# Reading a nanobody interface on a BFN domain

Our target is a BFN domain-containing protein from the archaeal group Nitrososphaerota, and the sequence we have may cover just one domain of it.

Here is the target: MLGREDEYVSARISYVGFVDQVGLEGVVILKAEDGREFPMRAFSGEVARHISRFQEGDKGAIPTIYNLVEEIAAMADLMLTEVRVYQSGTVLRANLYFQGRKGEIVLRNYRASDSIALASYYDTPIKVRKSLFEEALEH

And here is our starting nanobody: QLQLVESGGGLVQAGGSLRLSCTASGSSDDYGWFRQGPGKEREFVAVIFVGVGFTYYVDSVKGRFTISRDNAKNTLYLQMNSLKSEDTAVYYCAAFGPGGAKFDYWGKGTRVTVSS

Predicted complex (target, then binder):
Amino acid sequence: MLGREDEYVSARISYVGFVDQVGLEGVVILKAEDGREFPMRAFSGEVARHISRFQEGDKGAIPTIYNLVEEIAAMADLMLTEVRVYQSGTVLRANLYFQGRKGEIVLRNYRASDSIALASYYDTPIKVRKSLFEEALEH
Amino acid sequence: QLQLVESGGGLVQAGGSLRLSCTASGSSDDYGWFRQGPGKEREFVAVIFVGVGFTYYVDSVKGRFTISRDNAKNTLYLQMNSLKSEDTAVYYCAAFGPGGAKFDYWGKGTRVTVSS
Repeated sequence: MLGREDEYVSARISYVGFVDQVGLEGVVILKAEDGREFPMRAFSGEVARHISRFQEGDKGAIPTIYNLVEEIAAMADLMLTEVRVYQSGTVLRANLYFQGRKGEIVLRNYRASDSIALASYYDTPIKVRKSLFEEALEH
Repeated sequence: QLQLVESGGGLVQAGGSLRLSCTASGSSDDYGWFRQGPGKEREFVAVIFVGVGFTYYVDSVKGRFTISRDNAKNTLYLQMNSLKSEDTAVYYCAAFGPGGAKFDYWGKGTRVTVSS
């Protein structure tokens, strides 16, 4: 299958929160550049809490796995430049795009939730496959 | 399994109000409204997260539309006030599937026409 760039839209996180009273499951609402929004479930409460902290600029008080990923990537001269979210079967997945000295490296089929959190940590673009907005609108 | 049936659409003058209803044949934790205007893509309008009672609206309807749920009647509502011609659309009720990351269940829609 050809992955066309016009099949993805840039989005940002417009909301992060919980869908239960104790905070076991989170929700993220992504807002596309054209103003359309897309609610995503299937975030653990922990991941949602990390995203919330990153959105407020809190990345460094106590290092987490996200800090570790950035540190290791930097030692290999790699920087995350974008995350692309798509549907695979019944779940949402993501590919991570790192830029390095020898060119681009794509790491594939990660959980959308972890990948969006990492993108939030790096403050880097999140792209969402157009079919996620449009597939929800099909018969 | 889960069936969603919308009602309450119709013709209304700009500035007017209309209340949409959606009855569900089963239950889900989260419900939403989408709409599709003439020649446009279907777009998200509002969501309610039933467990915490939290609601979220797109900017274009914030302050004018209210999503709510009557748990006893298993009915979702969308109260639409201060209607504009841009609100003309087919409105769809939607629900998340079990363990789903997005809306998977859809009604057939109810038409709202806002005349100037």

Numbering runs sequentially along each chain, without an antibody scheme. The site on the target spans strand residues, including S14, Y15, I29, K31, R36 through M40, Q87, V91 and L92. Loops contribute V19 through Q21, R41, A42, T90 and H139, and a helix adds E134, A136 and L137.

Every structure you will meet is a model, and every gain, loss or tie is estimated by computation, not measured. Mutations are always in the nanobody, and each mutant is built on and compared with the best design so far, which we call the baseline.

## 1. A101L

Let's begin with A101L. The alanine forms a backbone-to-backbone hydrogen bond with target R41 and rests against target L92. With leucine, the modelled interaction gets weaker. No reliable pose emerges, so we can only suspect that the larger side chain is hard to fit where the backbones come so close.

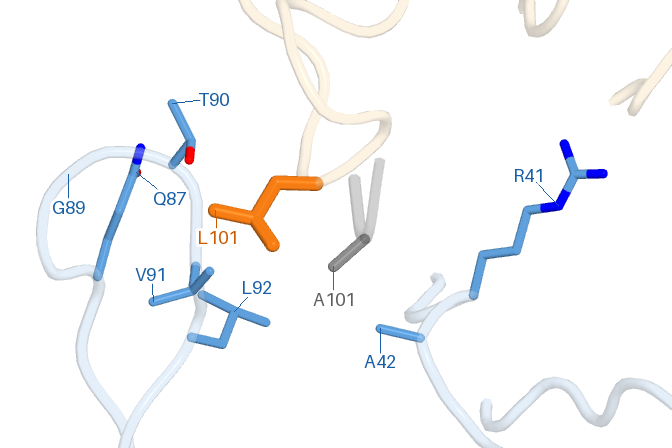
A101L near target R41, A42, T90 and L92, with the old side chain in gray, the new one in orange and target residues in blue. Dashes in these pictures mark polar contacts in a single prediction; a bond that most other predictions lack is treated as absent in the text.

## 2. G51V+V52N

Next comes G51V+V52N. G51 only grazes target V19 and Q21, while V52 lies against the target loop from V19 to Q21. The pair underperforms in silico, and its placement is uncertain. Losing glycine's flexibility could matter, as could making a nonpolar contact polar, but we cannot separate the two.

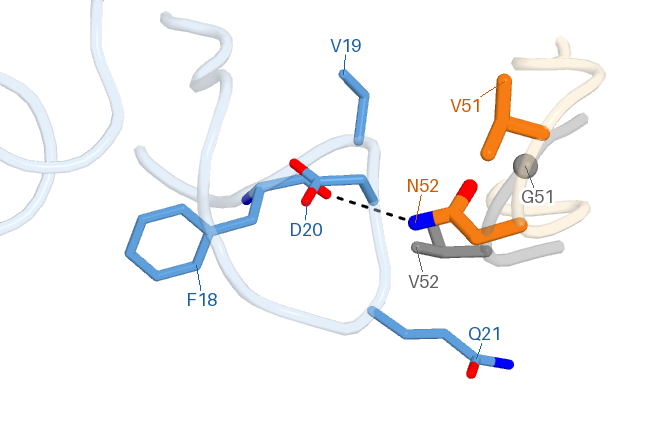
G51V+V52N beside target F18, V19, D20 and Q21.

## 3. Y56S

Now consider Y56S. This tyrosine hydrogen-bonds to target S14 and E37 and nestles against Y15, I29 and E37. The modelled interface deteriorates sharply, leaving no trustworthy pose. Serine keeps a hydroxyl, but it probably cannot reach the same partners, and it has no ring to cover the strand surface.

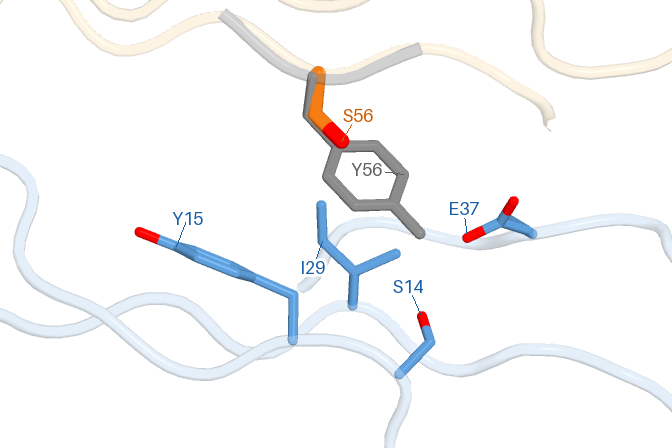
Y56S overlaid on the baseline pose, with target S14, Y15, I29 and E37.

## 4. Y56N+K102Y

Y56N+K102Y replaces that same tyrosine along with a lysine that touches target F38 and Q87. This combination is expected to hurt a great deal. We have no dependable contacts to inspect. Given the previous mutant, losing Y56 could be explanation enough, so we learn little about tyrosine at 102.

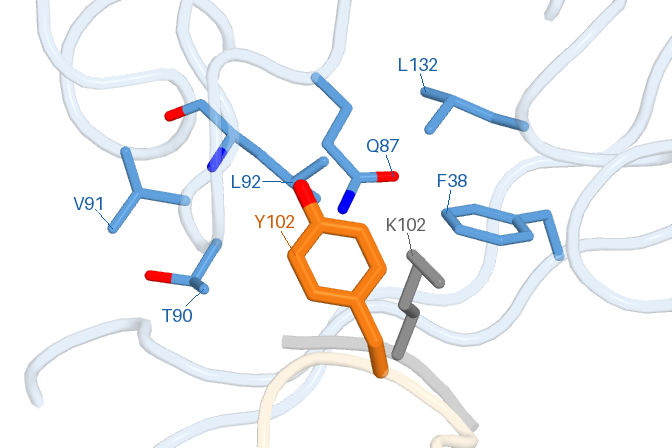
K102Y overlaid on the baseline pose, near target F38, Q87, T90 and L92.

## 5. F54Y+G100P

In F54Y+G100P, the original phenylalanine leans on target Y15, and the glycine just brushes target R41. Here the modelled interaction gets much weaker, with no convincing arrangement of the complex. Proline restricts the backbone and removes its amide hydrogen, which might disturb the binder's loop, although the added hydroxyl at 54 could share the blame.

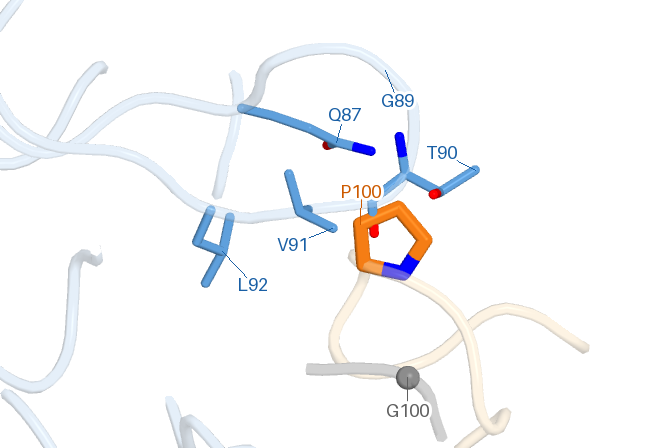
G100P overlaid on the baseline pose, near target Q87, G89, T90 and L92.

## 6. D30E+A101L

D30E+A101L lengthens the aspartate that forms a salt bridge with target R41, and again replaces the alanine beside target R41 and L92. The mutant underperforms in silico and cannot be placed with confidence. A101L is unfavorable by itself, so the effect of the glutamate remains open.

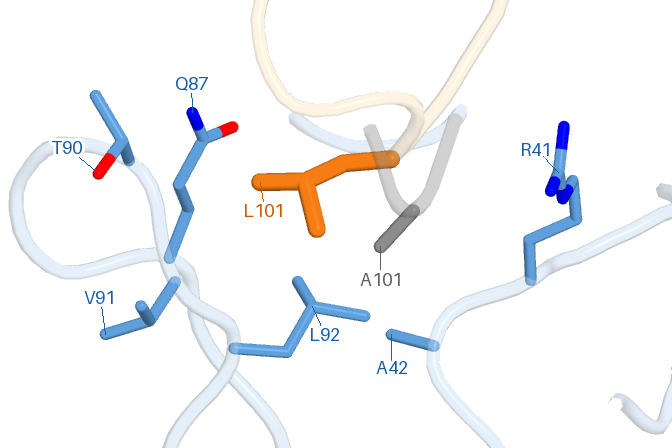
The A101L mutation of this pair, among target R41, A42, T90 and L92.

## 7. F96D

What about F96D? The phenylalanine lies against target R41. Aspartate is expected to hurt badly, and no clear pose is found. You might think an acid would suit an arginine, but a salt bridge needs suitable reach and geometry. A broad aromatic face may simply be the better partner from this position.

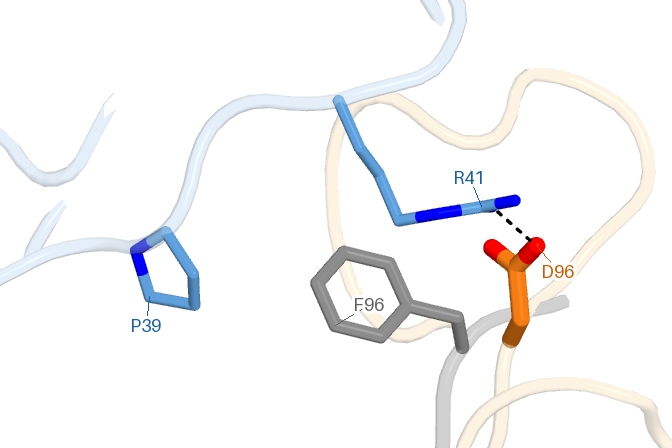
F96D with target P39 and R41.

## 8. G51S+F54W

G51S+F54W changes the glycine that skims target V19 and Q21, and the ring next to target Y15. The modelled interface improves, and this mutant becomes the baseline. The backbone of S51 now hydrogen-bonds to target Q21, while W54 keeps the contact with target Y15. Either the new bond or the broader ring could be responsible.

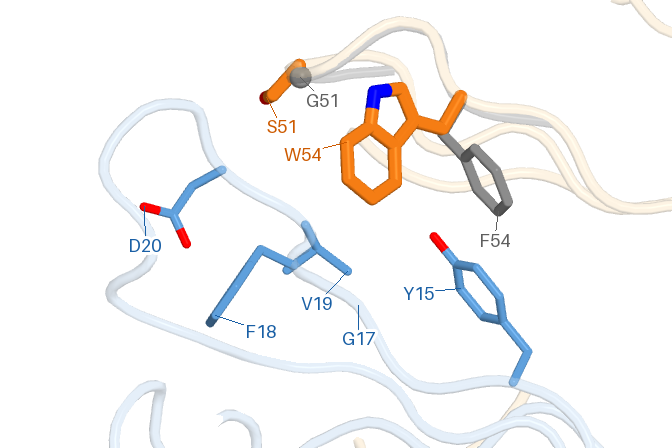
G51S+F54W beside target Y15, F18, V19 and D20.

## 9. G100S+K102I

On that background we add G100S+K102I. The glycine has only a glancing contact with target R41, and the lysine lies along target F38 and Q87. This pair outperforms the baseline in silico, so we carry both mutations forward.

S100 hydrogen-bonds through its backbone to target R41 and also bonds to the backbone of target T90. I102 retains the lysine's partners and adds target T90 and L92. Nearby, binder A101 gains a backbone pairing with target T90, and binder G97 a backbone bond to target R41. Isoleucine plausibly suits this largely nonpolar patch, and serine may steady the loop, but the credit belongs to the pair.

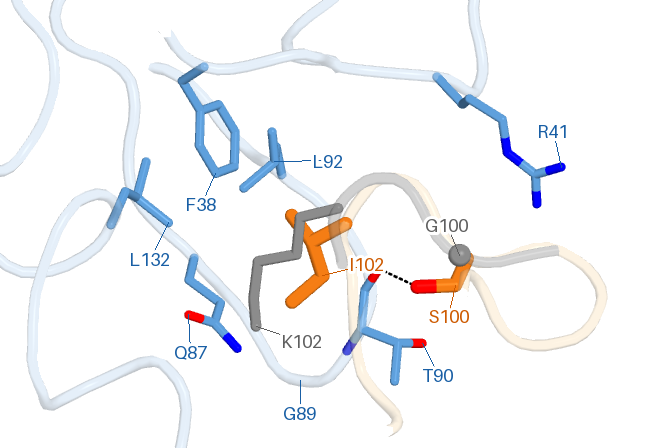
G100S+K102I among target F38, R41, Q87, T90 and L92.

## 10. S100G+I102L

S100G+I102L removes the serine bonded to target R41 and T90, and reshapes the side chain touching target F38, Q87, T90 and L92. The modelled interaction gets weaker. G100 still bonds to target R41, but positions 100 and 102 both let go of target T90, which also loses its bond to binder A101 and its contact with binder D104. That looser hold on T90 is a likely cause, whichever mutation produces it.

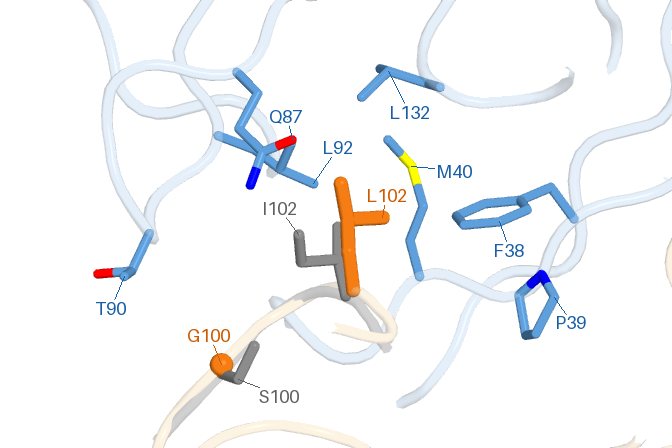
S100G+I102L with target F38, Q87, T90 and L92.

## 11. A101W

We return to the alanine with A101W. In the current baseline, its backbone pairs with target R41 and T90, and it touches target L92. Tryptophan underperforms by a wide margin in silico.

Yet it keeps those interactions and spreads onto target M40, A42, V91, A112 and S113. Meanwhile, binder G97 and S100 lose their backbone bonds to target R41. The bulky ring may be accommodated at the expense of the surrounding loop, so touching more of the target need not mean fitting it better.

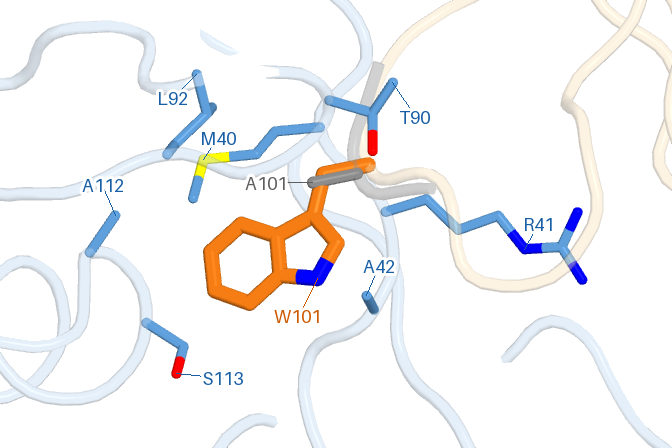
A101W among target M40, R41, A42, L92, A112 and S113.

## 12. G97Y

G97Y puts a large side chain on a glycine whose backbone bonds to target R41. The change is expected to hurt. Tyrosine finds no lasting partner on the target. Binder S100 also loses its bond to target R41, and binder A101 and D104 lose their interactions with target T90. Perhaps glycine permits a loop shape that tyrosine disfavors.

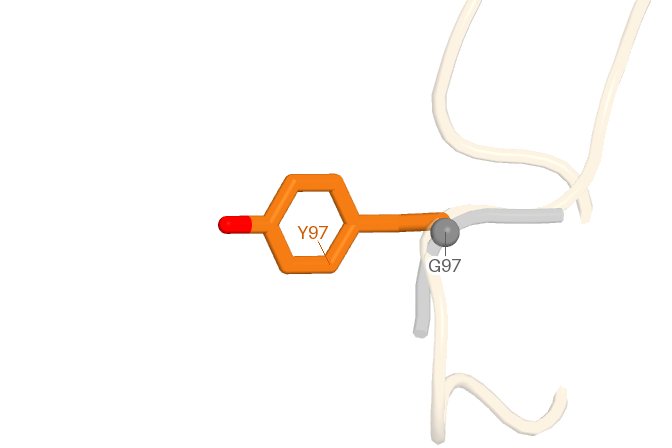
G97Y, with no target residue near enough to be drawn.

## 13. D30E+A101V

D30E+A101V alters both the salt bridge partner of target R41 and the alanine paired with the backbones of target R41 and T90. We see a large deterioration in the modelled interface.

E30 preserves the salt bridge. V101 touches target R41, A42 and L92, but its backbone hydrogen bonds are gone, and farther away binder Y56 loses its bond to target S14. A branched side chain hindering the backbone pairing would fit the other results at 101, though glutamate may contribute too.

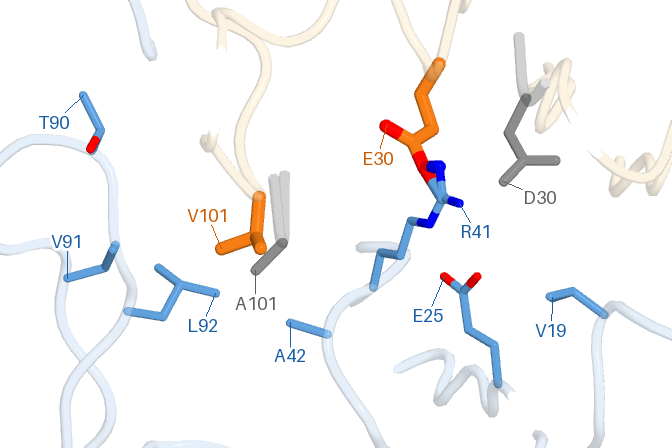
D30E+A101V with target E25, R41, A42, T90 and L92.

## 14. D30Y

D30Y changes only the aspartate that pairs its charge with target R41. The result is a weaker modelled interaction. Tyrosine rests against R41 and hydrogen-bonds to target E25, but the salt bridge disappears. Binder F49 also slips off target V27, and binder V52 off target V19 and D20. The new contacts apparently do not repay those losses.

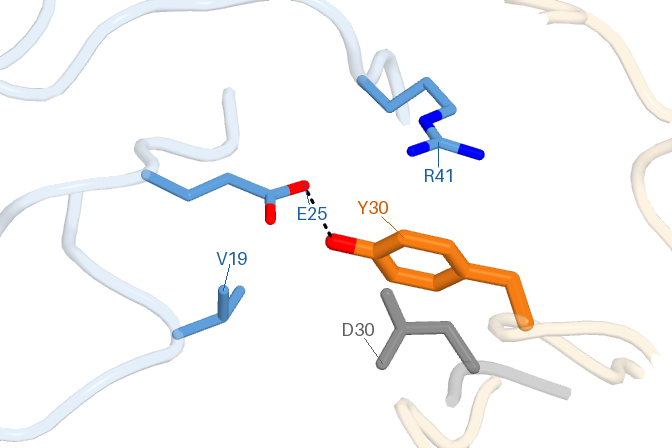
D30Y near target V19, E25 and R41.

## 15. S51G

S51G restores the original glycine, at a position that in this baseline only lightly touches target V19 and Q21. The modelled interaction is essentially unchanged, and we keep serine. Glycine makes the same faint contacts. This suggests that the gain in mutant 8 owes more to F54W, although the background has changed since then.

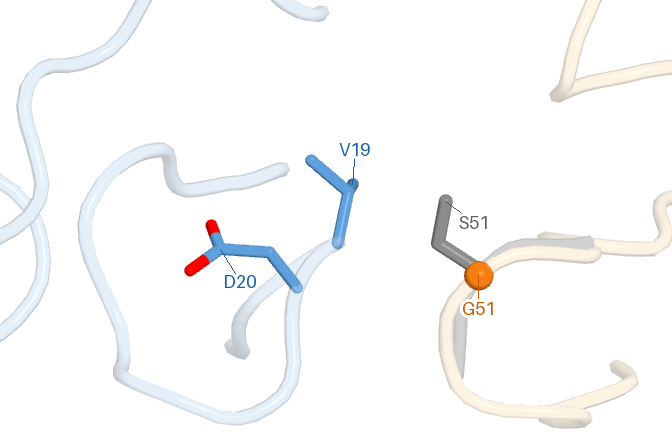
S51G beside target V19 and D20.

## 16. A101L

Here is A101L again, now flanked by S100 and I102. The alanine it replaces sits against target L92 and bonds to the backbones of target R41 and T90. In silico, the mutant underperforms severely.

Leucine contacts target A42 and L92 but gives up the backbone pairing, and binder G97 and S100 lose their bonds to target R41. Taken together, the leucine, valine and tryptophan mutants suggest that extra bulk at 101 disrupts the hydrogen bonds along this loop.

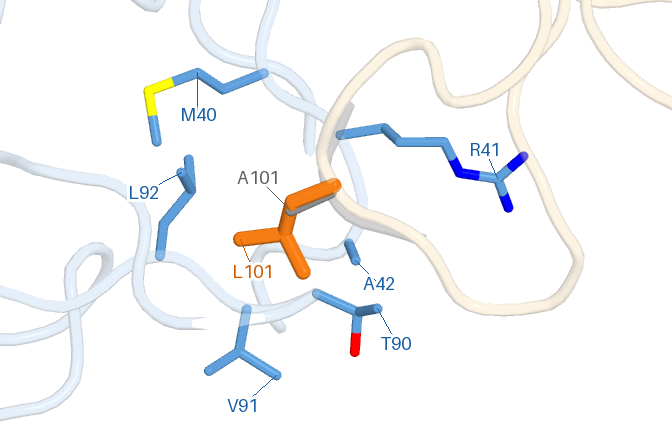
A101L among target M40, R41, A42, T90 and L92.

## 17. W54K

W54K exchanges the tryptophan lying against target Y15 for a flexible, positively charged side chain. The modelled interaction gets stronger, and lysine joins the baseline.

K54 hardly contacts Y15 at all. Binder A101 gains contact with target V91, while binder G97 and S100 lose their bonds to target R41, and binder I102 moves off target Q87. These contacts do not explain the improvement. They do suggest that neither a ring at 54 nor those particular bonds to R41 are essential.

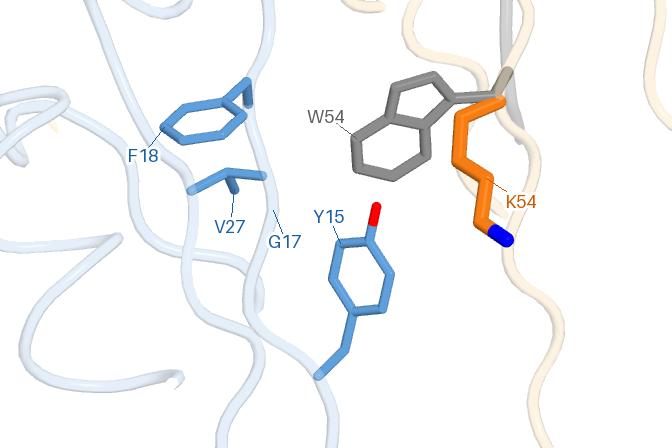
W54K with target Y15, G17, F18 and V27.

## 18. I102Q+D104H

In I102Q+D104H, the isoleucine starts out against target F38, T90 and L92. The aspartate touches target T90 and bonds through its backbone to target H139. Together the mutations are expected to hurt greatly.

Q102 stays beside target F38 and L92 and gains a hydrogen bond to Q87, but leaves T90. H104 makes no persistent contact, and binder A101 loses its bond to target T90 and its contact with V91. As in mutant 10, separation from T90 is a plausible reason, and we cannot assign it to either mutation alone.

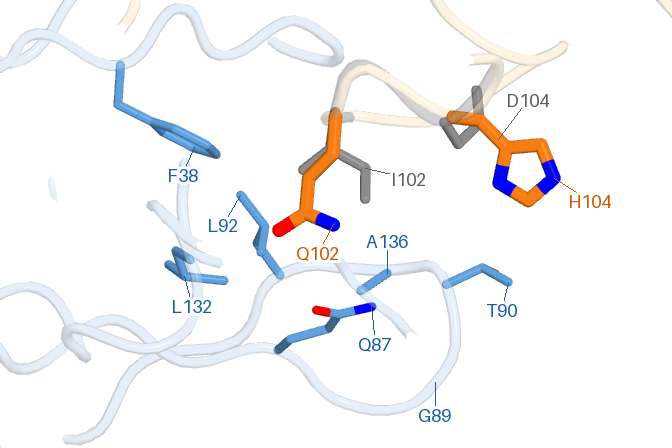
I102Q+D104H near target F38, Q87, T90 and L92.

## What this target wants from a binder

Our best design is mutant 17, which carries G51S+F54K+G100S+K102I relative to the start. It far outperforms the starting nanobody in silico, and its interface is predicted with confidence.

Here is its sequence: QLQLVESGGGLVQAGGSLRLSCTASGSSDDYGWFRQGPGKEREFVAVIFVSVGKTYYVDSVKGRFTISRDNAKNTLYLQMNSLKSEDTAVYYCAAFGPGSAIFDYWGKGTRVTVSS

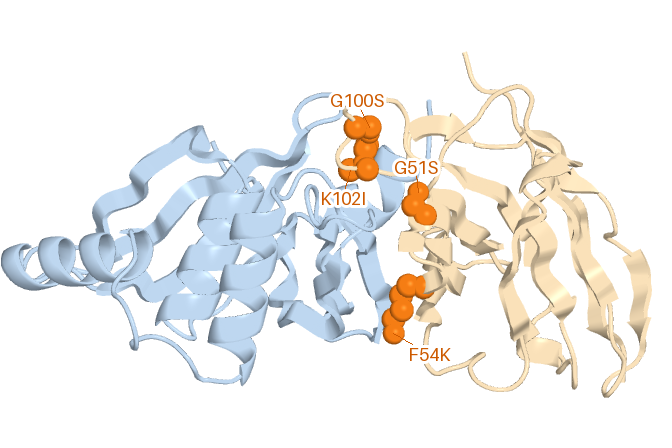
The whole final complex, with the target in pale blue, the binder in pale orange and the side chains that differ from the start as orange spheres.

So what should you take away? The predictions favor a binder loop that pairs its backbone with target R41 and T90, with a small alanine at 101. Around it, they favor serine at 100 together with nonpolar isoleucine at 102, which covers target F38, T90 and L92, while D104 stays in contact with target T90 and H139.

They also favor an acid at binder position 30 and an aromatic ring at 96, both facing target R41, and a tyrosine at 56 that combines packing with hydrogen bonds to target S14 and E37. Position 51 accepts glycine or serine, and lysine does best among the residues tried at 54, for reasons we cannot see. The model also places binder F44 and F103 on target P39, binder F49 and V52 on target V19, and binder D59 in a salt bridge with target K31, though none of these is tested on its own.

Finally, the predictions argue against adding bulk at 97 or 101, trading the rings at 56 or 96 for short polar side chains, removing the charge at 30, or making changes that draw the binder's loop away from target T90.